Engineer: The target is a DUF7691 domain-containing protein from Vibrio nereis, possibly just one domain of it: MSYGIMPYMVNLQNVESCFAVEDEKKKSELMQGAKEFIDDMMMQFGVPVDGIVQAFLDGSIINKSSPFIHWYFIESLIQKYGNMLENEYWYPANIDILYQFKSLKLYDINIEGLEAADDLPTVFVCRNKDLGALLSDTLYYFVDKEMKGEFIFWILLCNKYDKDLVLYYY

The starting design is a 75-residue minibinder: MKILFKVKVTQDGKTQEVIFYKKDNRYFFKFKEGGFEMEFDLPDISEEKLKKFIKRLKKSLKEAAKERGIKIEIV

Here is the predicted structure of the unmutated complex.
């Protein structure tokens, strides 16, 4: 099985606002929009996750022994509010170098009670204000020119559109 | 062509060059390393946002160079 980076540009405030939703119309629309995610999680893992999604929208994190479910739900929200970027040189990929990047923060999404996944997905975040520092990390640490070039392109797109960069590894 | 920011970073005998420039009222990024050259078109970027990005980049490059003994040349 090959692992790679699924890169996204997104306004993370739009994603974070889906936790503890007070507007019942918005909550209902998000629950309806989550049906594909719920069906996919049942198909892939045999886990009914509708209660986990409902609790998230109501402002609580349940099933804390399996935090990866929440992180895949968050990915579905990122896909809704953001855009997936090209990953030609990042699938398959080894991500060990990314742990040296000072400007990439693991699981840095502001949701109370949410814990990092034990294994997959691994999630790296660079908020828009730190994208210049991320380019510095990229120049300093990368050797592979094609991976570097594609990574730089992600940074520049996020800067252009005033978005945050989020990288899922799975 | 107007250069907004140019830096050369030399590490382990290899030199990288990053250039932000303006041409025909459009913003561009160029990366050079050895014989390789890549250019990215940045249309519609806010000049204010690009300046903030460059300021953070410049600060981070200088800090990394000092910490690691890496030679940089800002033009």
């Amino acid at each position: 099985m090959s692992y790679g980076i699924m890169p996204y540009m997104v306004n993370l405030q739009n994603v974070e606002s889906c936790f503890a939703v007070e507007d019942e119309k918005k909550k209902s629309e998000l629950m309806q929009g989550a049906k594909e995610f719920i069906d996919d999680m049942m198909m892939q893992f045999g886990v009914p996750v509708d209660g986990i999604v409902q609790a998230f929208l109501d402002g609580s994190i349940i099933n804390k022994s399996s935090p990866f479910i929440h992180w895949y739900f968050i990915e579905s929200l990122i896909q809704k509010y953001g855009n997936m970027l090209e990953n030609e040189y990042w699938y398959p990929a080894n991500i060990d170098i990314l742990y040296q990047f000072k400007s990439l923060k693991l699981y840095d999404i502001n949701i109370e009670g949410l814990e990092a996944a034990d294994d997959l997905p691994t999630v790296f975040v660079c908020r828009n204000k730190d994208l210049g520092a991320l380019l510095s990390d990229t120049l300093y640490y990368f050797v592979d020119k094609e991976m570097k070039g594609e990574f730089i392109f992600w940074i520049l797109l996020c800067n252009k559109y005033d978005k945050d960069l989020v990288l899922y590894y799975y | 062509m107007k250069i907004l920011f140019k830096v050369k970073v030399t590490q382990d005998g290899k030199t990288q060059e990053v250039i932000f420039y303006k041409k025909d009222n459009r913003y561009f990024f160029k990366f050079k390393e050895g014989g390789f050259e890549m250019e990215f078109d940045l249309p519609d970027i806010s000049e204010e946002k690009l300046k903030k990005f460059i300021k953070r980049l410049k600060k981070s490059l200088k800090e990394a160079a000092k910490e690691r003994g890496i030679k940089i040349e800002i033009v």

How does it sit on the target?

Analyst: Its sheet and helix lie against a mostly helical site. From the binder's sheet, Phe29, Phe31 and Phe40 cover a hydrophobic patch that includes target Leu139, Ile152, Phe153 and Leu156. From its helix, Phe53 and Leu57 rest on target Gly132 and Leu135. Every residue numbered above 100 belongs to the target. All structures and effects on binding here are model predictions, not measurements.

Engineer: How do Gln16Met and Phe36Val affect the thermodynamic favorability of binding?

Analyst: It is predicted to fall sharply, so the start remains the baseline. On strand 2, Gln16 hydrogen-bonds to target Lys148 and the Leu139 backbone, while Phe36 leans on Lys145. Methionine cannot replace those bonds and valine has less reach, so either loss could matter. The variant cannot be placed reliably on the target.

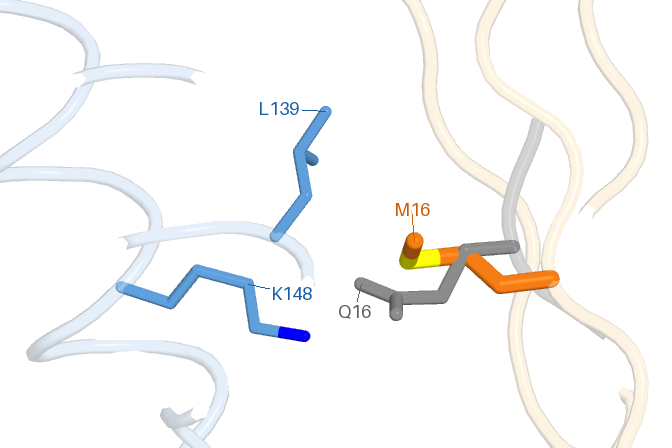
Gln16Met beside target Leu139 and Lys148, with the old side chain gray, the new one orange and target residues blue. These views use one predicted model apiece and draw its polar contacts as dashes; the description keeps to bonds found in a majority of the models.

Engineer: Do Glu33Tyr and Arg56Asn leave the target bound more firmly?

Analyst: Yes, more firmly in the prediction, and this becomes the baseline. On strand 3, Tyr33 trades a salt bridge with target Lys148 for packing against it. On the helix, Asn56 gives up arginine's salt bridge to Asp130 but hydrogen-bonds to the backbone of Gly132 and Ala133. Such small residues plausibly let a short amide reach the main chain, though either mutation could explain the gain.

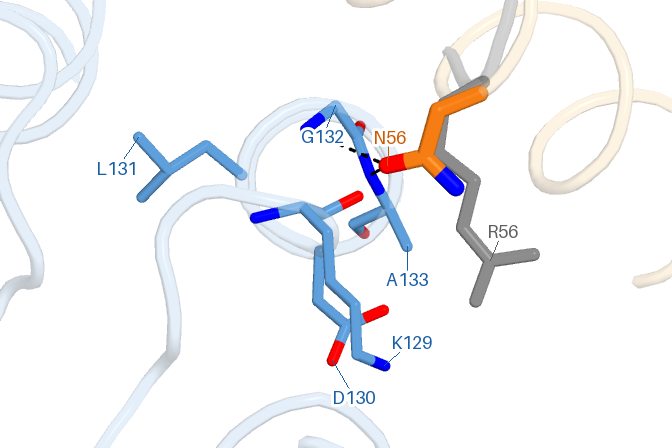
Arg56Asn beside the target stretch from Lys129 to Ala133.

Engineer: Does the design with Phe40Asp and Glu67Lys show enhanced affinity?

Analyst: No, predicted affinity is greatly diminished, and both are dropped. On strand 4, Phe40 covers target Phe153, Leu156, Leu157 and Lys160, whereas aspartate only grazes Phe153. Lys67 replaces a salt bridge to Lys102 with a like-charge pairing. Both that repulsion and a carboxylate beside a greasy patch are likely costs.

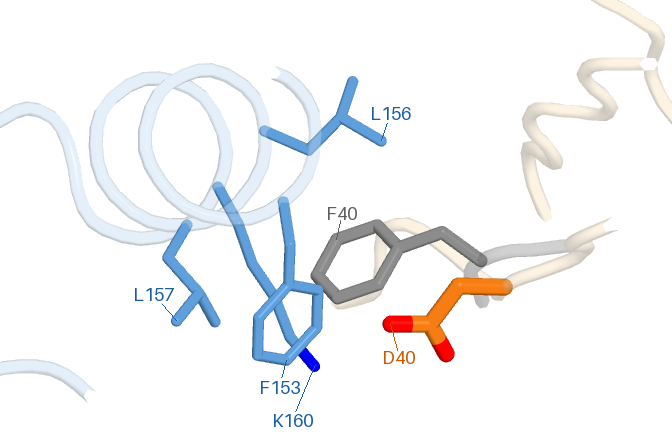
Phe40Asp with target Phe153, Leu156, Leu157 and Lys160.

Engineer: What happens to the favorability of binding with Asn56Arg and Ile72Ala?

Analyst: It goes down in the model, so the baseline stays. The returning arginine rests against target Lys129, without asparagine's backbone bonds or its own earlier salt bridge. Position 72 hardly reaches Tyr140 either way. That points toward position 56, although Ala72 might also loosen the binder's fold.

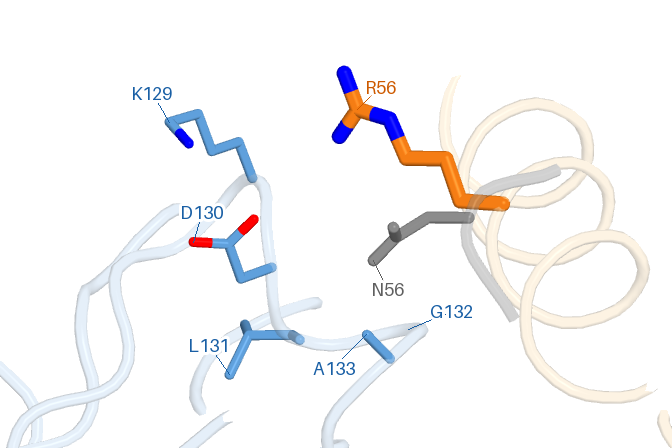
Asn56Arg alongside target residues Lys129 through Ala133.

Engineer: Is the target held more firmly with Phe40Val and Ala64Asn?

Analyst: Yes, a firmer hold is predicted, and both carry forward. Val40 keeps nonpolar contact with target Phe153 and Leu156, which aspartate largely lost. On the helix, Ala64 rested on Tyr140, while Asn64 hydrogen-bonds to Lys102 and Ser136. Binder Ser60 also gains a bond to Ser136. These polar links may drive the gain, but the mutations are not separated.

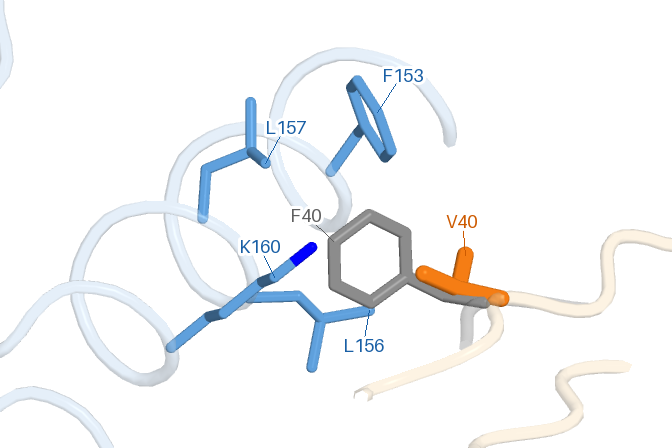
Phe40Val facing target Phe153, Leu156, Leu157 and Lys160.

Engineer: Do Tyr33Glu, Lys55Ala, Lys58Glu and Arg68Met together enhance affinity?

Analyst: Yes, computed affinity is enhanced, making this the baseline. Glu33 gives up packing on target Phe142 and regains the Lys148 salt bridge. Met68 lies against Tyr140 and Tyr141 as arginine did, minus a hydrogen bond, and binder Asn64 gains a bond to Asp137. Positions 55 and 58 make no lasting contact before or after. A less positive binder may suit this lysine-rich site, but no single mutation can take the credit.

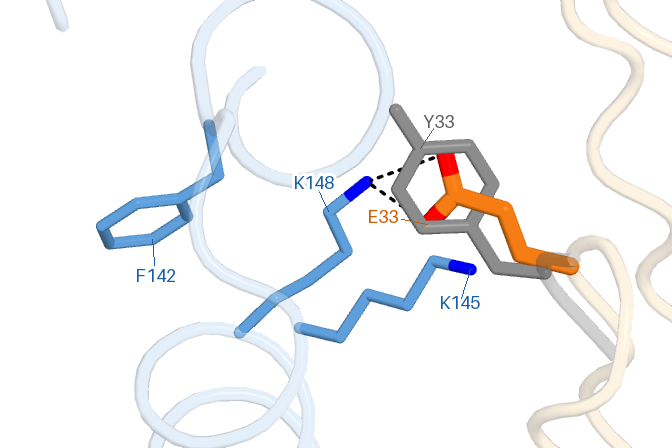
Tyr33Glu with target Phe142, Lys145 and Lys148.

Engineer: How does binding favorability respond to Phe20Met, Glu33Arg, Leu50Lys and Asn56Phe?

Analyst: It drops steeply in the prediction, and none is kept. No dependable binding arrangement emerges, so I can only reason from the old contacts. Arg33 would put positive charge near target Lys148, and Phe56 cannot make asparagine's hydrogen bonds. Phe20 and Leu50 only brush the target, so replacing them may instead disturb the binder's core.

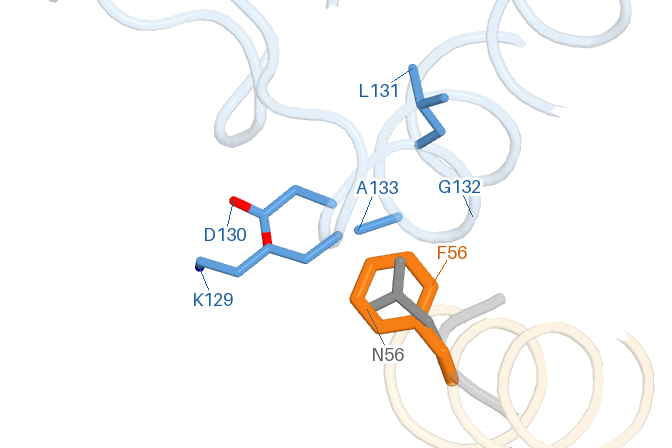
Asn56Phe, overlaid on the earlier design's pose, near target Lys129 through Ala133.

Engineer: Does Met68Leu alone tighten the hold?

Analyst: No, the target is predicted to be bound about as firmly, so Met68 stays. Both side chains lie against target Tyr140 and Tyr141, suggesting that these rings accept nonpolar partners of different shapes.

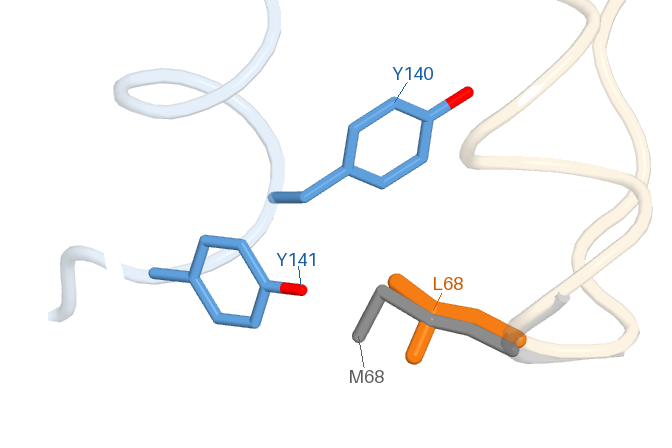
Met68Leu next to target Tyr140 and Tyr141.

Engineer: Does the Met38Gln design have higher affinity than the baseline?

Analyst: No, its expected affinity is lower, and methionine is retained. On strand 4, Met38 fits against target Gly149 and Ile152. Glutamine hydrogen-bonds to the Gly149 backbone but loses that packing. One bond apparently does not repay the lost hydrophobic contact and the cost of stripping water from an amide.

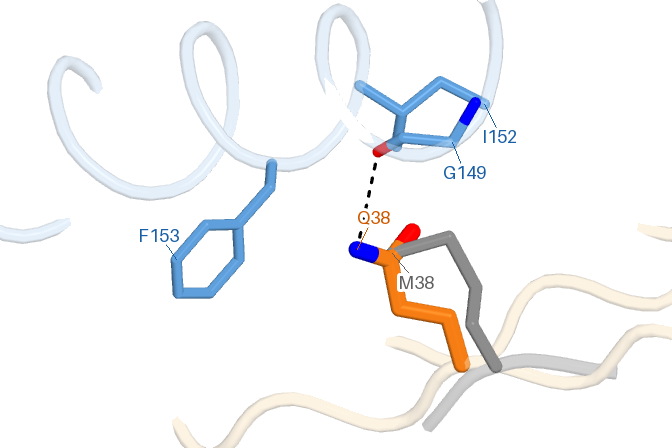
Met38Gln with target Gly149, Ile152 and Phe153.

Engineer: Which way do Val9Thr and Phe29Arg move the favorability of binding?

Analyst: Far down, as modelled, so the baseline stands. On strand 1, Val9 touches target Tyr140, and on strand 3, Phe29 covers Ile152 and Leu156. The variant's placement is too uncertain to assign contacts. Burying arginine in that hydrophobic patch seems the larger penalty, though threonine also adds polarity to a nonpolar contact.

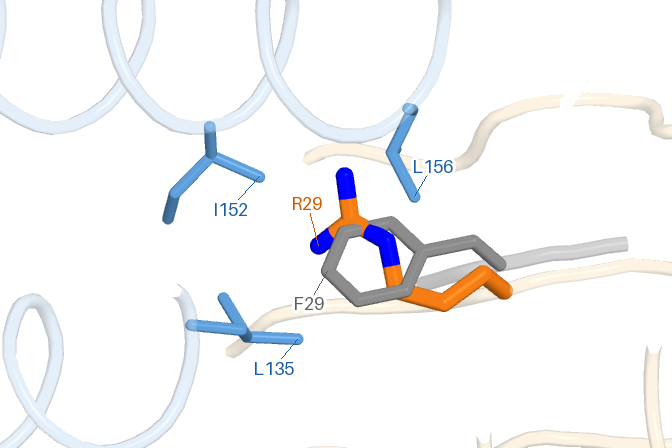
Phe29Arg with target Leu135, Ile152 and Leu156.

Engineer: Do Met38Trp and Asn56Met give a firmer grip on the target?

Analyst: No, the predicted grip is weaker, and neither is adopted. Trp38 keeps methionine's contacts and also reaches target Leu156, which binder Val40 stops touching. Met56 sits on Gly132 and Ala133 without bonding to their backbone, and the Ser60 bond to Ser136 and Asn64 bond to Asp137 disappear. The lost polar links may outweigh any added packing.

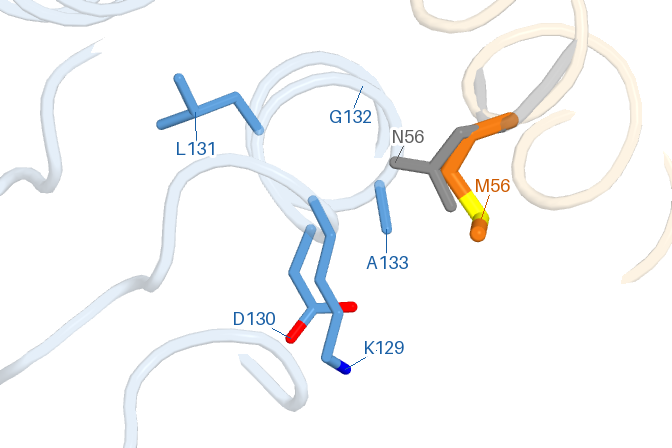
Asn56Met beside target Lys129 through Ala133.

Engineer: Is affinity enhanced by Pro43Gly?

Analyst: Yes, the model predicts an enhancement, and this becomes the baseline. Pro43, on strand 4, touches target Lys160, whereas glycine has no persistent contact. However, binder Leu42 now settles on Leu156 and Ile45 on Lys160. Removing proline's rigid ring probably lets the neighboring chain fit more closely.

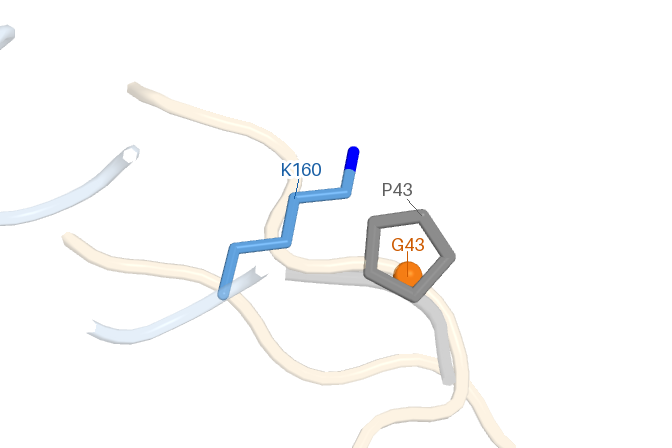
Pro43Gly near target Lys160.

Engineer: What do Gln11Tyr and Leu42Ser do to the thermodynamics of binding?

Analyst: Binding is computed to be far less favorable, and both are discarded. Gln11, on strand 1, hydrogen-bonds to the backbone of target Tyr140, and Leu42 rests on Leu156. Tyrosine may be too bulky to reproduce that bond, and serine offers little hydrophobic surface. Without a trustworthy pose for the variant, both explanations are tentative.

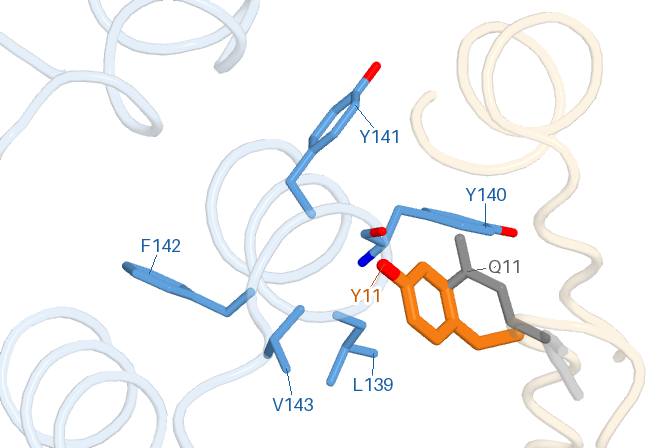
Gln11Tyr, overlaid on the earlier design's pose, near target Leu139 through Val143.

Engineer: Is the target bound more tightly with Val9Ala and Ala65Leu?

Analyst: No, less tightly by prediction, so the baseline is unchanged. Val9 packs against target Tyr140 and the backbone of Ala65 hydrogen-bonds to it, but neither replacement stays in contact. Bonds from binder Gln11, Ser60 and Asn64 also vanish. Shrinking one side chain while enlarging the other may distort the pocket around Tyr140.

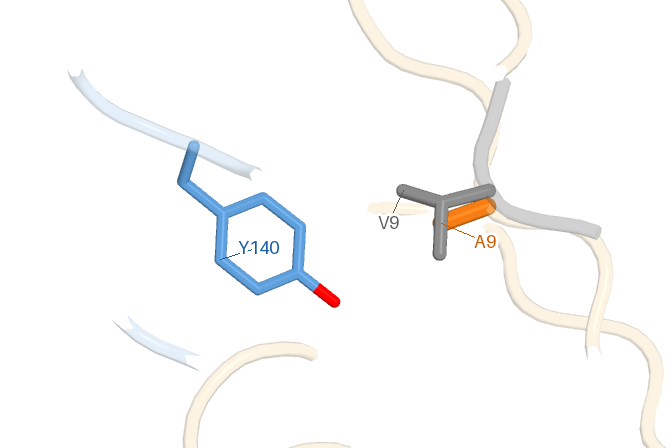
Val9Ala beside target Tyr140.

Engineer: Does combining Gln16Thr, Met38Ile, Asn56Leu and Ser60Tyr raise affinity?

Analyst: No, modelled affinity is much lower, and none carries forward. Thr16 scarcely reaches target Leu139 and Lys148, and Ile38 exchanges contact with Ile152 for Phe153. Leu56 and Tyr60 still touch the target but lose the hydrogen bonds to Gly132, Ala133 and Ser136. Binder Gln11 and Asn64 lose bonds too, so a broadly damaged polar network is the likely cause.

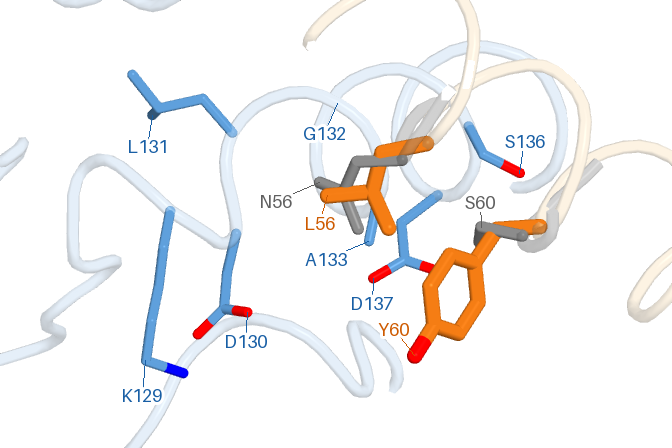
Asn56Leu and Ser60Tyr with target Lys129 through Ala133, Ser136 and Asp137.

Engineer: Which design is best overall?

Analyst: The one carrying Phe40Val, Pro43Gly, Lys55Ala, Arg56Asn, Lys58Glu, Ala64Asn and Arg68Met. It is predicted to bind far better than the start, with a confidently modelled interface: MKILFKVKVTQDGKTQEVIFYKKDNRYFFKFKEGGFEMEVDLGDISEEKLKKFIANLEKSLKENAKEMGIKIEIV

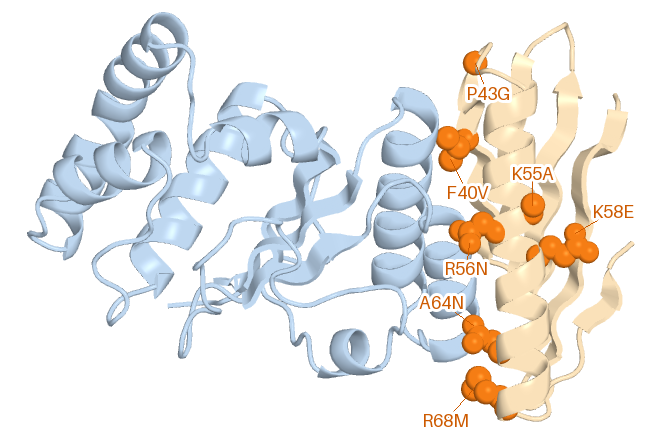
The whole final complex, with the target pale blue, the binder pale orange and side chains that differ from the start as orange spheres.

Engineer: So what does this target want from a binder?

Analyst: The predictions favor a nonpolar sheet face, with binder Phe29, Phe31, Met38, Val40 and Leu42 over the patch around target Ile152 and Leu156, and flexible glycine at position 43. Binder Phe53 and Leu57 cover Leu135, though neither is varied here. Target Tyr140 is surrounded by Val9, Leu61, a small Ala65 and methionine or leucine at 68.

Around that packing, they favor compact hydrogen-bonding side chains: Gln11, Gln16 and Asn56 for the target's backbone, and Ser60 and Asn64 for Ser136 and Asp137. Glu33 and Glu67 complement target lysines, and Lys49 pairs with Asp162.

They disfavor polar or charged groups on the hydrophobic patch, positive charges facing lysines, and bulky or greasy replacements for the hydrogen-bonding residues. Only positions 38, 43 and 68 are changed in isolation, so the other preferences are less certain.